The target is a WXG100 family type VII secretion target from unclassified Pseudofrankia, and the sequence used may be one domain of it. Proteins of this family are typically small helical hairpins exported by bacterial type VII secretion systems. Everything said here about binding comes from computed structure predictions, not from laboratory measurement.

Target sequence: MADVKIDYAQVNGVANQLQNQGGDIQVQLGALQRQVASLLTPEGGLWMALSSPVLNANYESFNTSLTQVIASIGQFATTFQTIAQNFQQMDQSIATPGAADG

The site runs along the target's helices. Much of it is greasy: L18, I25, L32, V36 and L39 line one stretch, and F62, L66, V69, I73, F76, F80 and F87 another, with W47 and L55 near the hairpin's turn. Polar residues such as Q17, Q21, Q28, Q35, S65 and S72 interrupt these surfaces. The starting binder is a 92-residue minibinder with three helices.

Starting binder sequence: MSSAEDFEEFMEELDELLEDGDSDEQIEILGKIIDAFGYQINFLSSLASRLSLDEDAEEKEEEIIERLKSLYNAVKRFRNRLKEAYEIAKSQ

Predicted complex (target, then binder):
Amino acid sequence: MADVKIDYAQVNGVANQLQNQGGDIQVQLGALQRQVASLLTPEGGLWMALSSPVLNANYESFNTSLTQVIASIGQFATTFQTIAQNFQQMDQSIATPGAADG
Amino acid sequence: MSSAEDFEEFMEELDELLEDGDSDEQIEILGKIIDAFGYQINFLSSLASRLSLDEDAEEKEEEIIERLKSLYNAVKRFRNRLKEAYEIAKSQ
């Protein structure tokens, strides 16, 4: 009787969704950074000599932090998926070696 | 080759991944980022109402606010998906 249940399809699905969602966020974050930088210039129409450089720097720092955490989560998702696939292959090997012979 | 030893080693690798504390830290960081998006939305909305922006600048600001709202929701969904992944890993 197996006490451990691994739903390999669910693990792969969730890992793939993490990778896709993280990638989409990174694309949108790049677009946001460009839009903010464009607005906070003299020609962009919202230039405040003292505040705009600080506000733009805050967005850049924020984008950097989010990008770093997304990369870390992407690595977790890859490792999680790889570990689950290795368990699946090992579980199949244990369960079927005699059947392959027969 | 010892398949049982390999299986135990893989389970130990999974436990180490969960016990590094990265899962709680990542979830907490994403929560703070979600709050930061909310604050930025409120700040820019307030800024538009306090400043006389020309029509082009106001349109650019509205596009930024909509992007921020989209990101706010996307990061919330991402954080929920990450929580699900960690719960699955813990249940193994």

The first candidate combines M11T and R81I. In the start, M11 on helix 1 touches the target's F87, while R81 on helix 3 lies against V14, Q17 and L18 and hydrogen-bonds to Q17. Following M11T and R81I, this binder is predicted to bind the target more tightly, and it becomes the running best. T11 now meets Q68 and V69, and I81 meets Q17, L18 and Q21. The pose shifts, moving F7 from F87 to S65 and V69. Isoleucine probably suits the greasy side of L18, but the swaps are not separated.

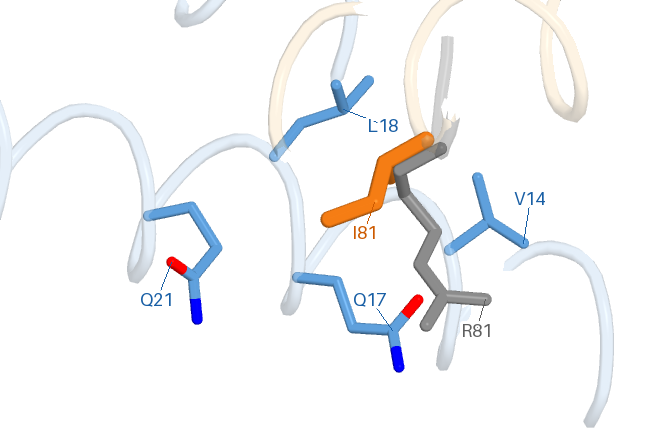
Close-up of R81I, with the old side chain in gray, the new one in orange and the target's V14, Q17, L18 and Q21 in blue. These views use one predicted model apiece and draw its polar contacts as dashes; only those that persist from model to model count as bonds in the text.

The next candidate carries I64E and Q92L. I64, on helix 3, packs against the target's Q35 and L39; Q92, at the C-terminal end, rests on I6 and F87. Scoring I64E with Q92L suggests much poorer binding to the target, so the running best stands. E64 still reaches L39, and its backbone hydrogen-bonds to Q35, while L92 touches I6 and I83. A likely cost is the negative charge placed beside greasy L39.

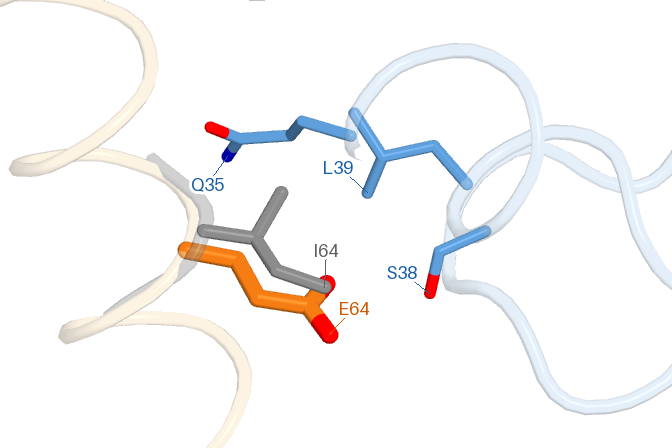
Close-up of I64E, with the target's Q35, S38 and L39.

A74M, E84A and A85D come together on helix 3. Before the swaps, A74 sits on the target's I25, E84 on V14 and A85 on F80. The A74M, E84A and A85D variant, set against the running best, is predicted to be a far weaker binder and is dropped. Its predicted pose is too uncertain to read new contacts from. One plausible factor is D85, which brings charge to a place where alanine met an aromatic ring.

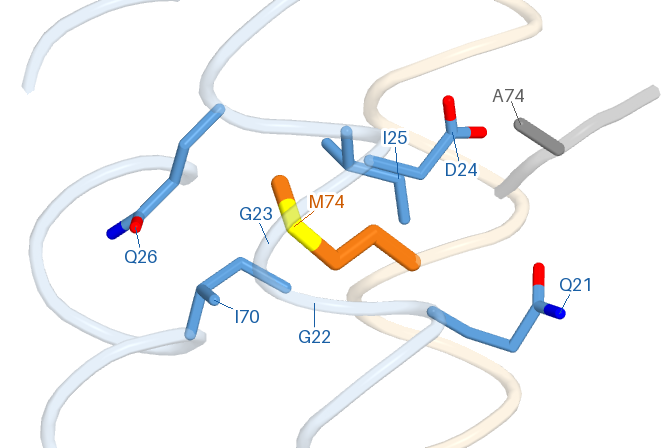
Close-up of A74M, with the target's Q21, G22, G23, D24, I25, Q26 and I70.

D15K and I64E form the next pair. D15 on helix 1 hydrogen-bonds to the target's S72, and I64 packs on Q35 and L39. The D15K and I64E variant is predicted to bind the target far worse, and the running best is kept. No trustworthy placement emerges, so the new contacts are unknown. Glutamate probably gives up the greasy packing that isoleucine offers L39, though D15K may contribute.

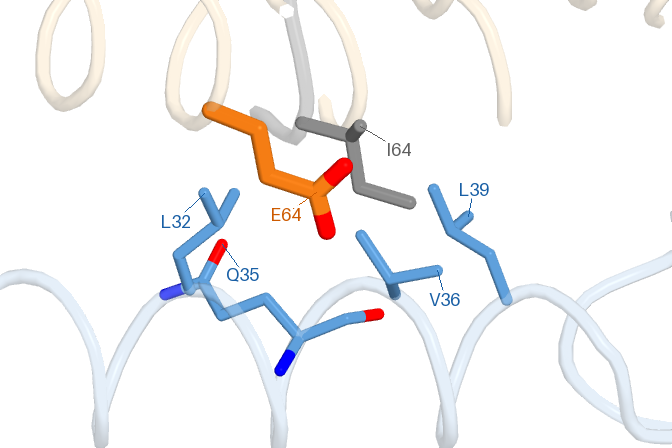
Close-up of I64E, with the target's L32, Q35, V36 and L39.

F7S and S70G follow. F7 on helix 1 packs on the target's S65 and V69; S70 on helix 3 hydrogen-bonds to Q28. Relative to the running best, F7S with S70G probably binds much worse, by prediction, and is set aside. The pose cannot be read with confidence. Both swaps shrink the side chain, which likely removes packing at position 7 and a hydrogen bond at position 70.

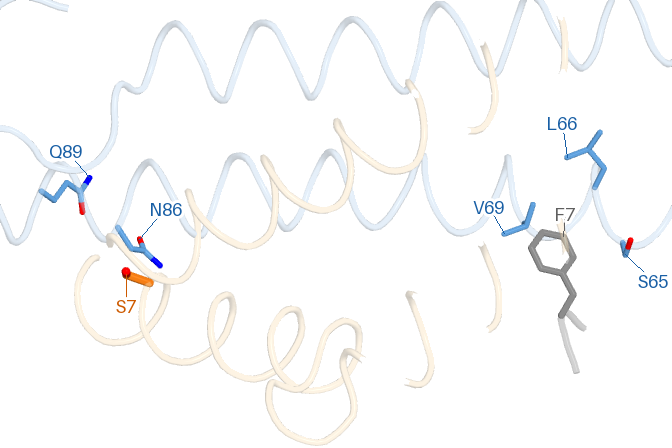
Close-up of F7S, with the target's S65, L66, V69, N86 and Q89.

V75E and F78W alter neighboring turns of helix 3. V75 makes only marginal contact with the target's I25 and L66, whereas F78 is buried among L18, Q21, G22, I25, I70 and I73. Following V75E and F78W, this binder is predicted to bind the target far less tightly; neither swap is carried forward. The model settles on no reliable pose. A charge facing I25 and L66 is a reasonable suspect, as is the bulk of tryptophan.

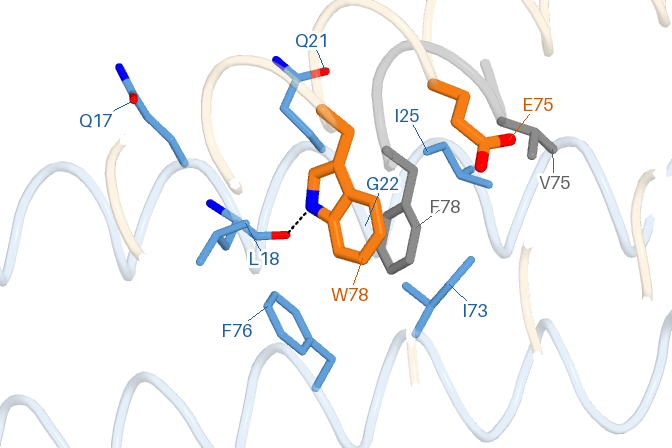
Close-up of F78W and V75E, with the target's Q17, L18, Q21, G22, I25, I73 and F76.

Three tyrosines arrive at once in Q40Y, A74Y and I88Y. Q40 on helix 2 packs on the target's F62 and hydrogen-bonds to S65, A74 touches I25, and I88 lies on Q10 and F80. Scoring this trio suggests far poorer binding to the target, and the running best is unchanged. The new placements are not dependable. Tyrosine is much larger than alanine, so crowding near I25 is one possible cause.

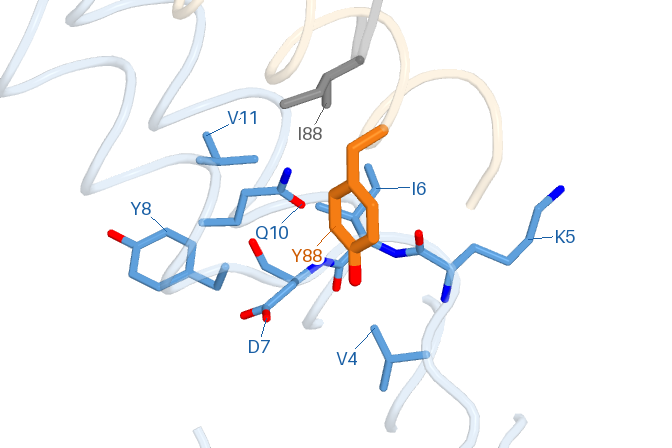
Close-up of I88Y, with the target's V4, K5, I6, D7, Y8, Q10 and V11.

L30V and F78M trim two greasy side chains. L30 on helix 2 packs on the target's F76, and F78 fills the pocket formed by L18, Q21, G22, I25, I70 and I73. The L30V and F78M variant, set against the running best, is predicted to be a far weaker binder and is not adopted. V30 keeps F76; M78 keeps L18, Q21, I25 and I73 but loses G22 and I70. On helix 1, E8, T11 and D15 lose contacts with S65, V69 and S72. These changes do not clearly explain so large a drop.

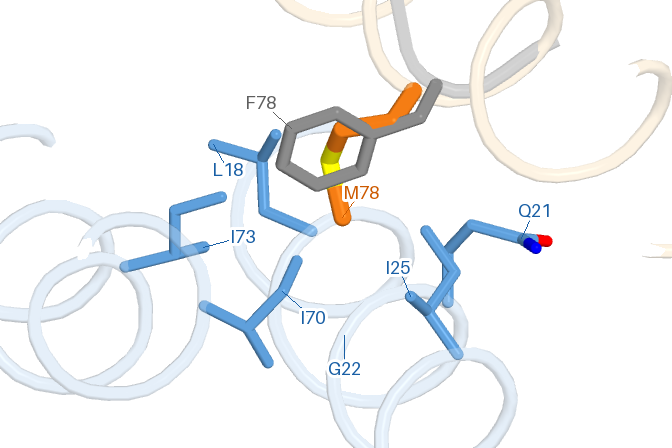
Close-up of F78M, with the target's L18, Q21, G22, I25, I70 and I73.

L18F, S70A and E84D are tried together. L18 on helix 1 packs on the target's Q75, F76 and T79, S70 hydrogen-bonds to Q28, and E84 rests on V14. This variant is predicted to bind the target far worse, leaving the running best in place. No firm pose is available. Alanine cannot replace the serine side chain's hydrogen bond to Q28, which may be part of the loss.

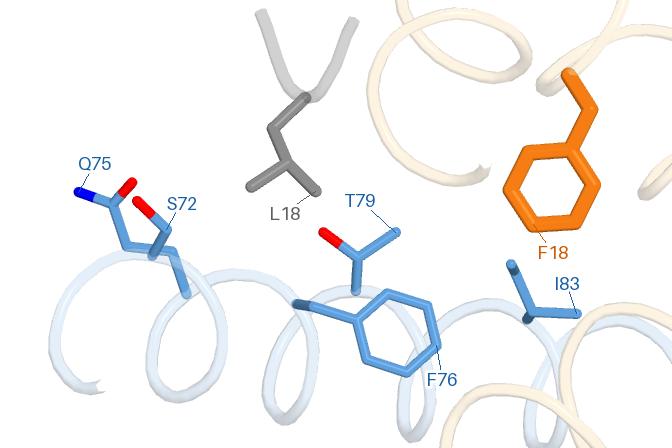
Close-up of L18F, with the target's S72, Q75, F76, T79 and I83.

L68Y and A89G also fall on helix 3. L68 packs on the target's L32, while A89 only grazes F80. Relative to the running best, L68Y with A89G probably binds much worse, by prediction, and is rejected. Y68 still meets L32, but G89 has no lasting contact. The pose shifts: L82 gains F76, while F7 loses S65 and V69 and E8 loses S65. The larger, more polar tyrosine may fit poorly here.

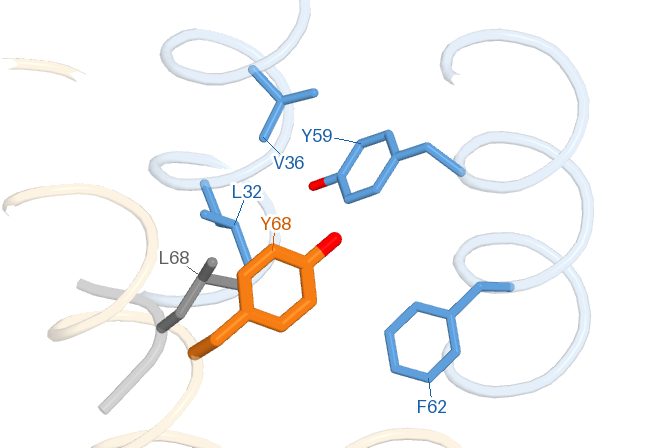
Close-up of L68Y, with the target's L32, V36, Y59 and F62.

E8S, Q40Y and E84L touch all three helices. E8 packs on the target's S65, Q40 on F62 with a hydrogen bond to S65, and E84 on V14. Following these swaps, this binder is predicted to bind the target less tightly, and the running best remains. S8 loses its contact, Y40 meets F62 and L66 without the hydrogen bond, and L84 keeps V14. L44 also loses F62. Losing polar contact with S65 is a plausible cost.

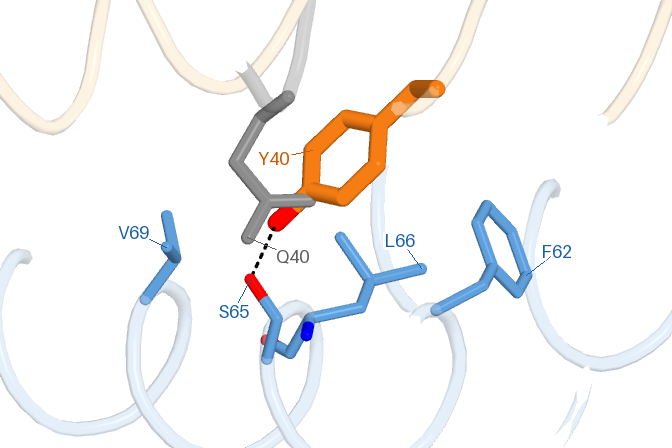
Close-up of Q40Y, with the target's F62, S65, L66 and V69.

A57L, L71I and F78L are next. A57, in a loop, has no steady partner; L71 packs on the target's L29, with a backbone hydrogen bond to Q28; F78 packs on L18, Q21, G22, I25, I70 and I73. Scoring these swaps suggests better binding to the target, and all of them are carried forward. L57 grazes W47, I71 spans Q28, L29 and L32, and L78 keeps L18, Q21, I25 and I73. As the pose shifts, F10 gains I6, I83 and F87, while F7 loses S65 and V69. The added greasy contact around F10 may help, though no single swap can be credited.

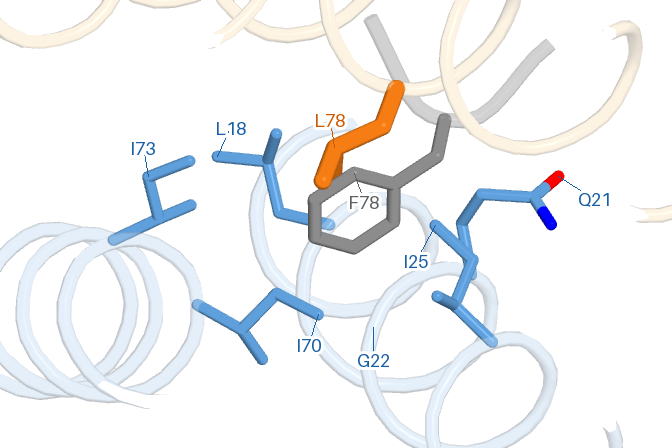
Close-up of F78L, with the target's L18, Q21, G22, I25, I70 and I73.

I64E returns on this new background with A74D and Q92L. I64 now packs on the target's Q35, V36, L39, W47 and L55, A74 on I25, and Q92 only lightly near I6, D7 and Q10. The variant, set against the running best, is predicted to be a far weaker binder and is discarded. E64 retains only L39, D74 touches nothing steadily, and L92 reaches I6 and F87. F10 loses I6, I83 and F87 as the pose moves. Glutamate is probably a poor match for so greasy a pocket.

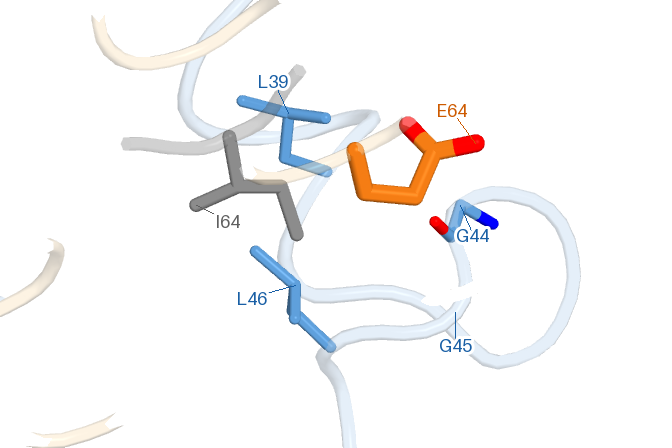
Close-up of I64E, with the target's L39, G44, G45 and L46.

S3L, E8K and Q92L follow. S3 and E8 have no steady target contact, and Q92 makes only light contact with I6, D7 and Q10. This variant is predicted to bind the target far worse, so the running best holds. L3 and K8 remain without partners, while L92 packs on I6 and F87. F10 loses those same residues and I83, so the new leucine may be competing with it for greasy surface.

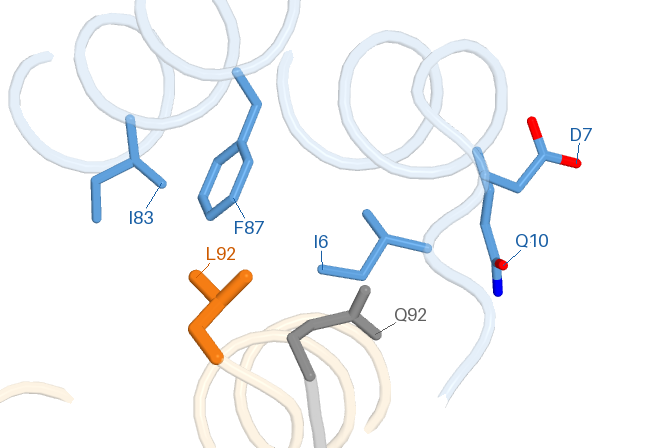
Close-up of Q92L, with the target's I6, D7, Q10, I83 and F87.

F37Y, I64E and A74D are combined next. F37 on helix 2 is only loosely near the target's L29 and N58, I64 packs on Q35, V36, L39, W47 and L55, and A74 sits on I25. Relative to the running best, this combination probably binds much worse, by prediction, and is left behind. Its pose is too unsure to assign contacts. Charge at position 64, amid greasy neighbors, is again a likely contributor.

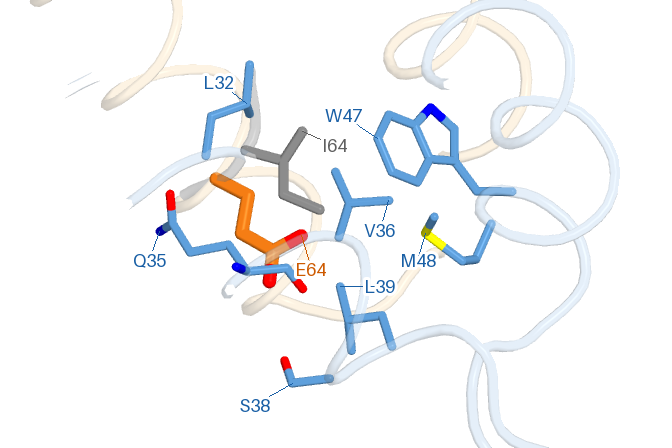
Close-up of I64E, with the target's L32, Q35, V36, S38, L39, W47 and M48.

E63K and A74D reverse one charge and add another on helix 3. E63 skims the target's Q35, and A74 packs on I25. Following E63K and A74D, this binder is predicted to bind the target as tightly as the running best, which is retained without the swaps. K63 still only skims Q35, while D74 touches Q21 and I25. Aspartate is small enough to keep I25, and polar Q21 may make its charge tolerable.

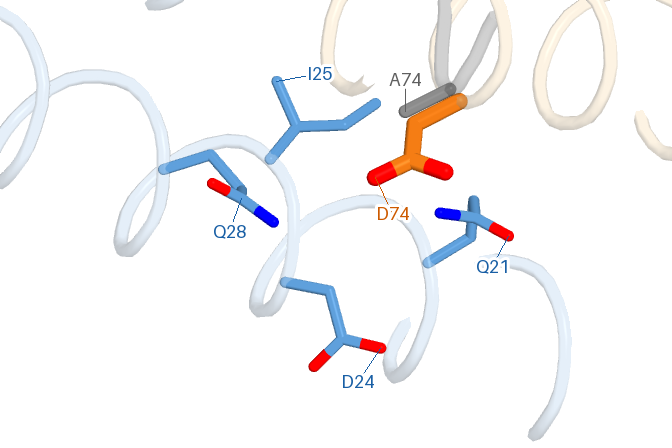
Close-up of A74D, with the target's Q21, D24, I25 and Q28.

L30W, Q40H and L57M come as a set. L30 lies loosely by the target's L66, V69 and I73; Q40 packs on V54 and N58, hydrogen-bonding to N58 and to the backbone of V54; L57 grazes W47. Scoring this set suggests far poorer binding to the target, and it goes no further. W30 packs on F76, M57 on G45, and H40 on S61, F62 and S65, with a hydrogen bond to S65. The pose shifts, costing F10 its contact with I6, E13 with I83 and L14 with F80. Bulky tryptophan may help force that shift.

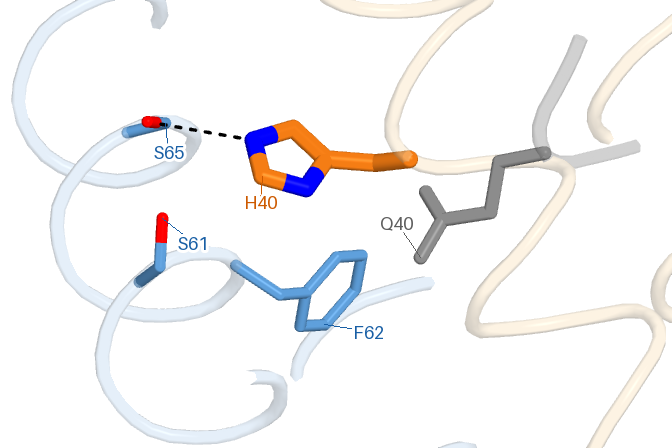
Close-up of Q40H, with the target's S61, F62 and S65.

E63H, I65Y and A74F place rings along helix 3. E63 skims the target's Q35, I65 skims W47, and A74 packs on I25. The E63H, I65Y and A74F variant, set against the running best, is predicted to be a far weaker binder and is not kept. No dependable pose shows where the rings go. Phenylalanine in place of alanine probably crowds the surface around I25.

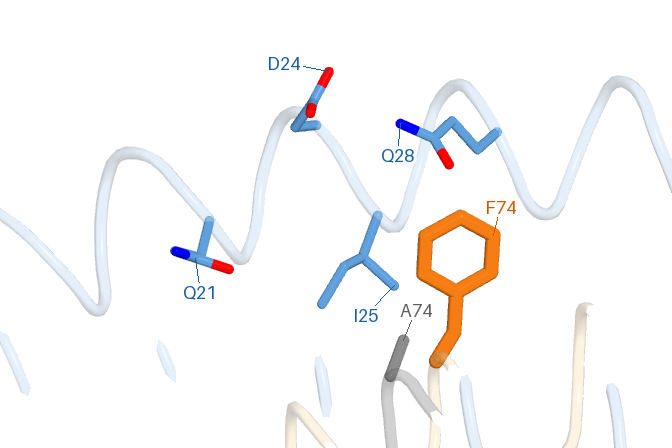
Close-up of A74F, with the target's Q21, D24, I25 and Q28.

The overall best is therefore the candidate that added A57L, L71I and F78L to M11T and R81I. It is predicted to bind far better than the start, with a confidently modelled interface.

Final binder sequence: MSSAEDFEEFTEELDELLEDGDSDEQIEILGKIIDAFGYQINFLSSLASRLSLDEDLEEKEEEIIERLKSIYNAVKRLRNILKEAYEIAKSQ

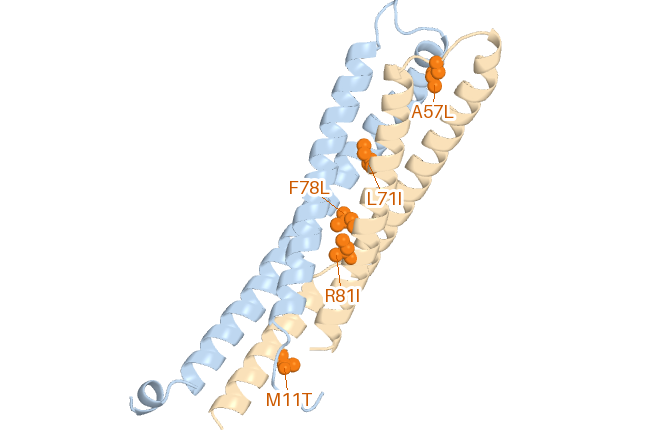
The whole final complex, with the target in pale blue, the binder in pale orange and the side chains that differ from the start as orange spheres.

For this target, the predictions favor a binder whose helix 3 presents compact greasy side chains to L18, I25, L32 and L39. Position 64 carries much of that contact, and isoleucine suits it: every candidate with glutamate there is predicted to do far worse, though always alongside other swaps. At 78, leucine belongs to the best design, while the tryptophan and methionine candidates fall well short; since methionine and leucine touch the same target residues, contacts alone do not settle why. Isoleucine at 71 and 81 is also favored, without proof of its separate worth.

Position 74 wants something small. Alanine fits, aspartate is tolerated beside E63K, and the candidates with methionine, tyrosine or phenylalanine all fare far worse in company. Leucine at 68 is worth keeping against L32. On helix 1, F10, L14 and L17 supply greasy contact with I83, F80 and F76, so swaps that disturb this packing deserve caution. Q92L is one: it appears only in candidates predicted to be far worse, including one where its companions touch nothing steadily.

Some polar contacts also merit protection. S70 hydrogen-bonds to Q28, R67 to Q35, Q26 to S72, and Q40 to N58 and the backbone of V54. Candidates that replace S70 or Q40 all score worse, but none isolates either position. The safest reading is to match greasy with greasy, keep these polar partners, and avoid charge at position 64 or bulk at position 74.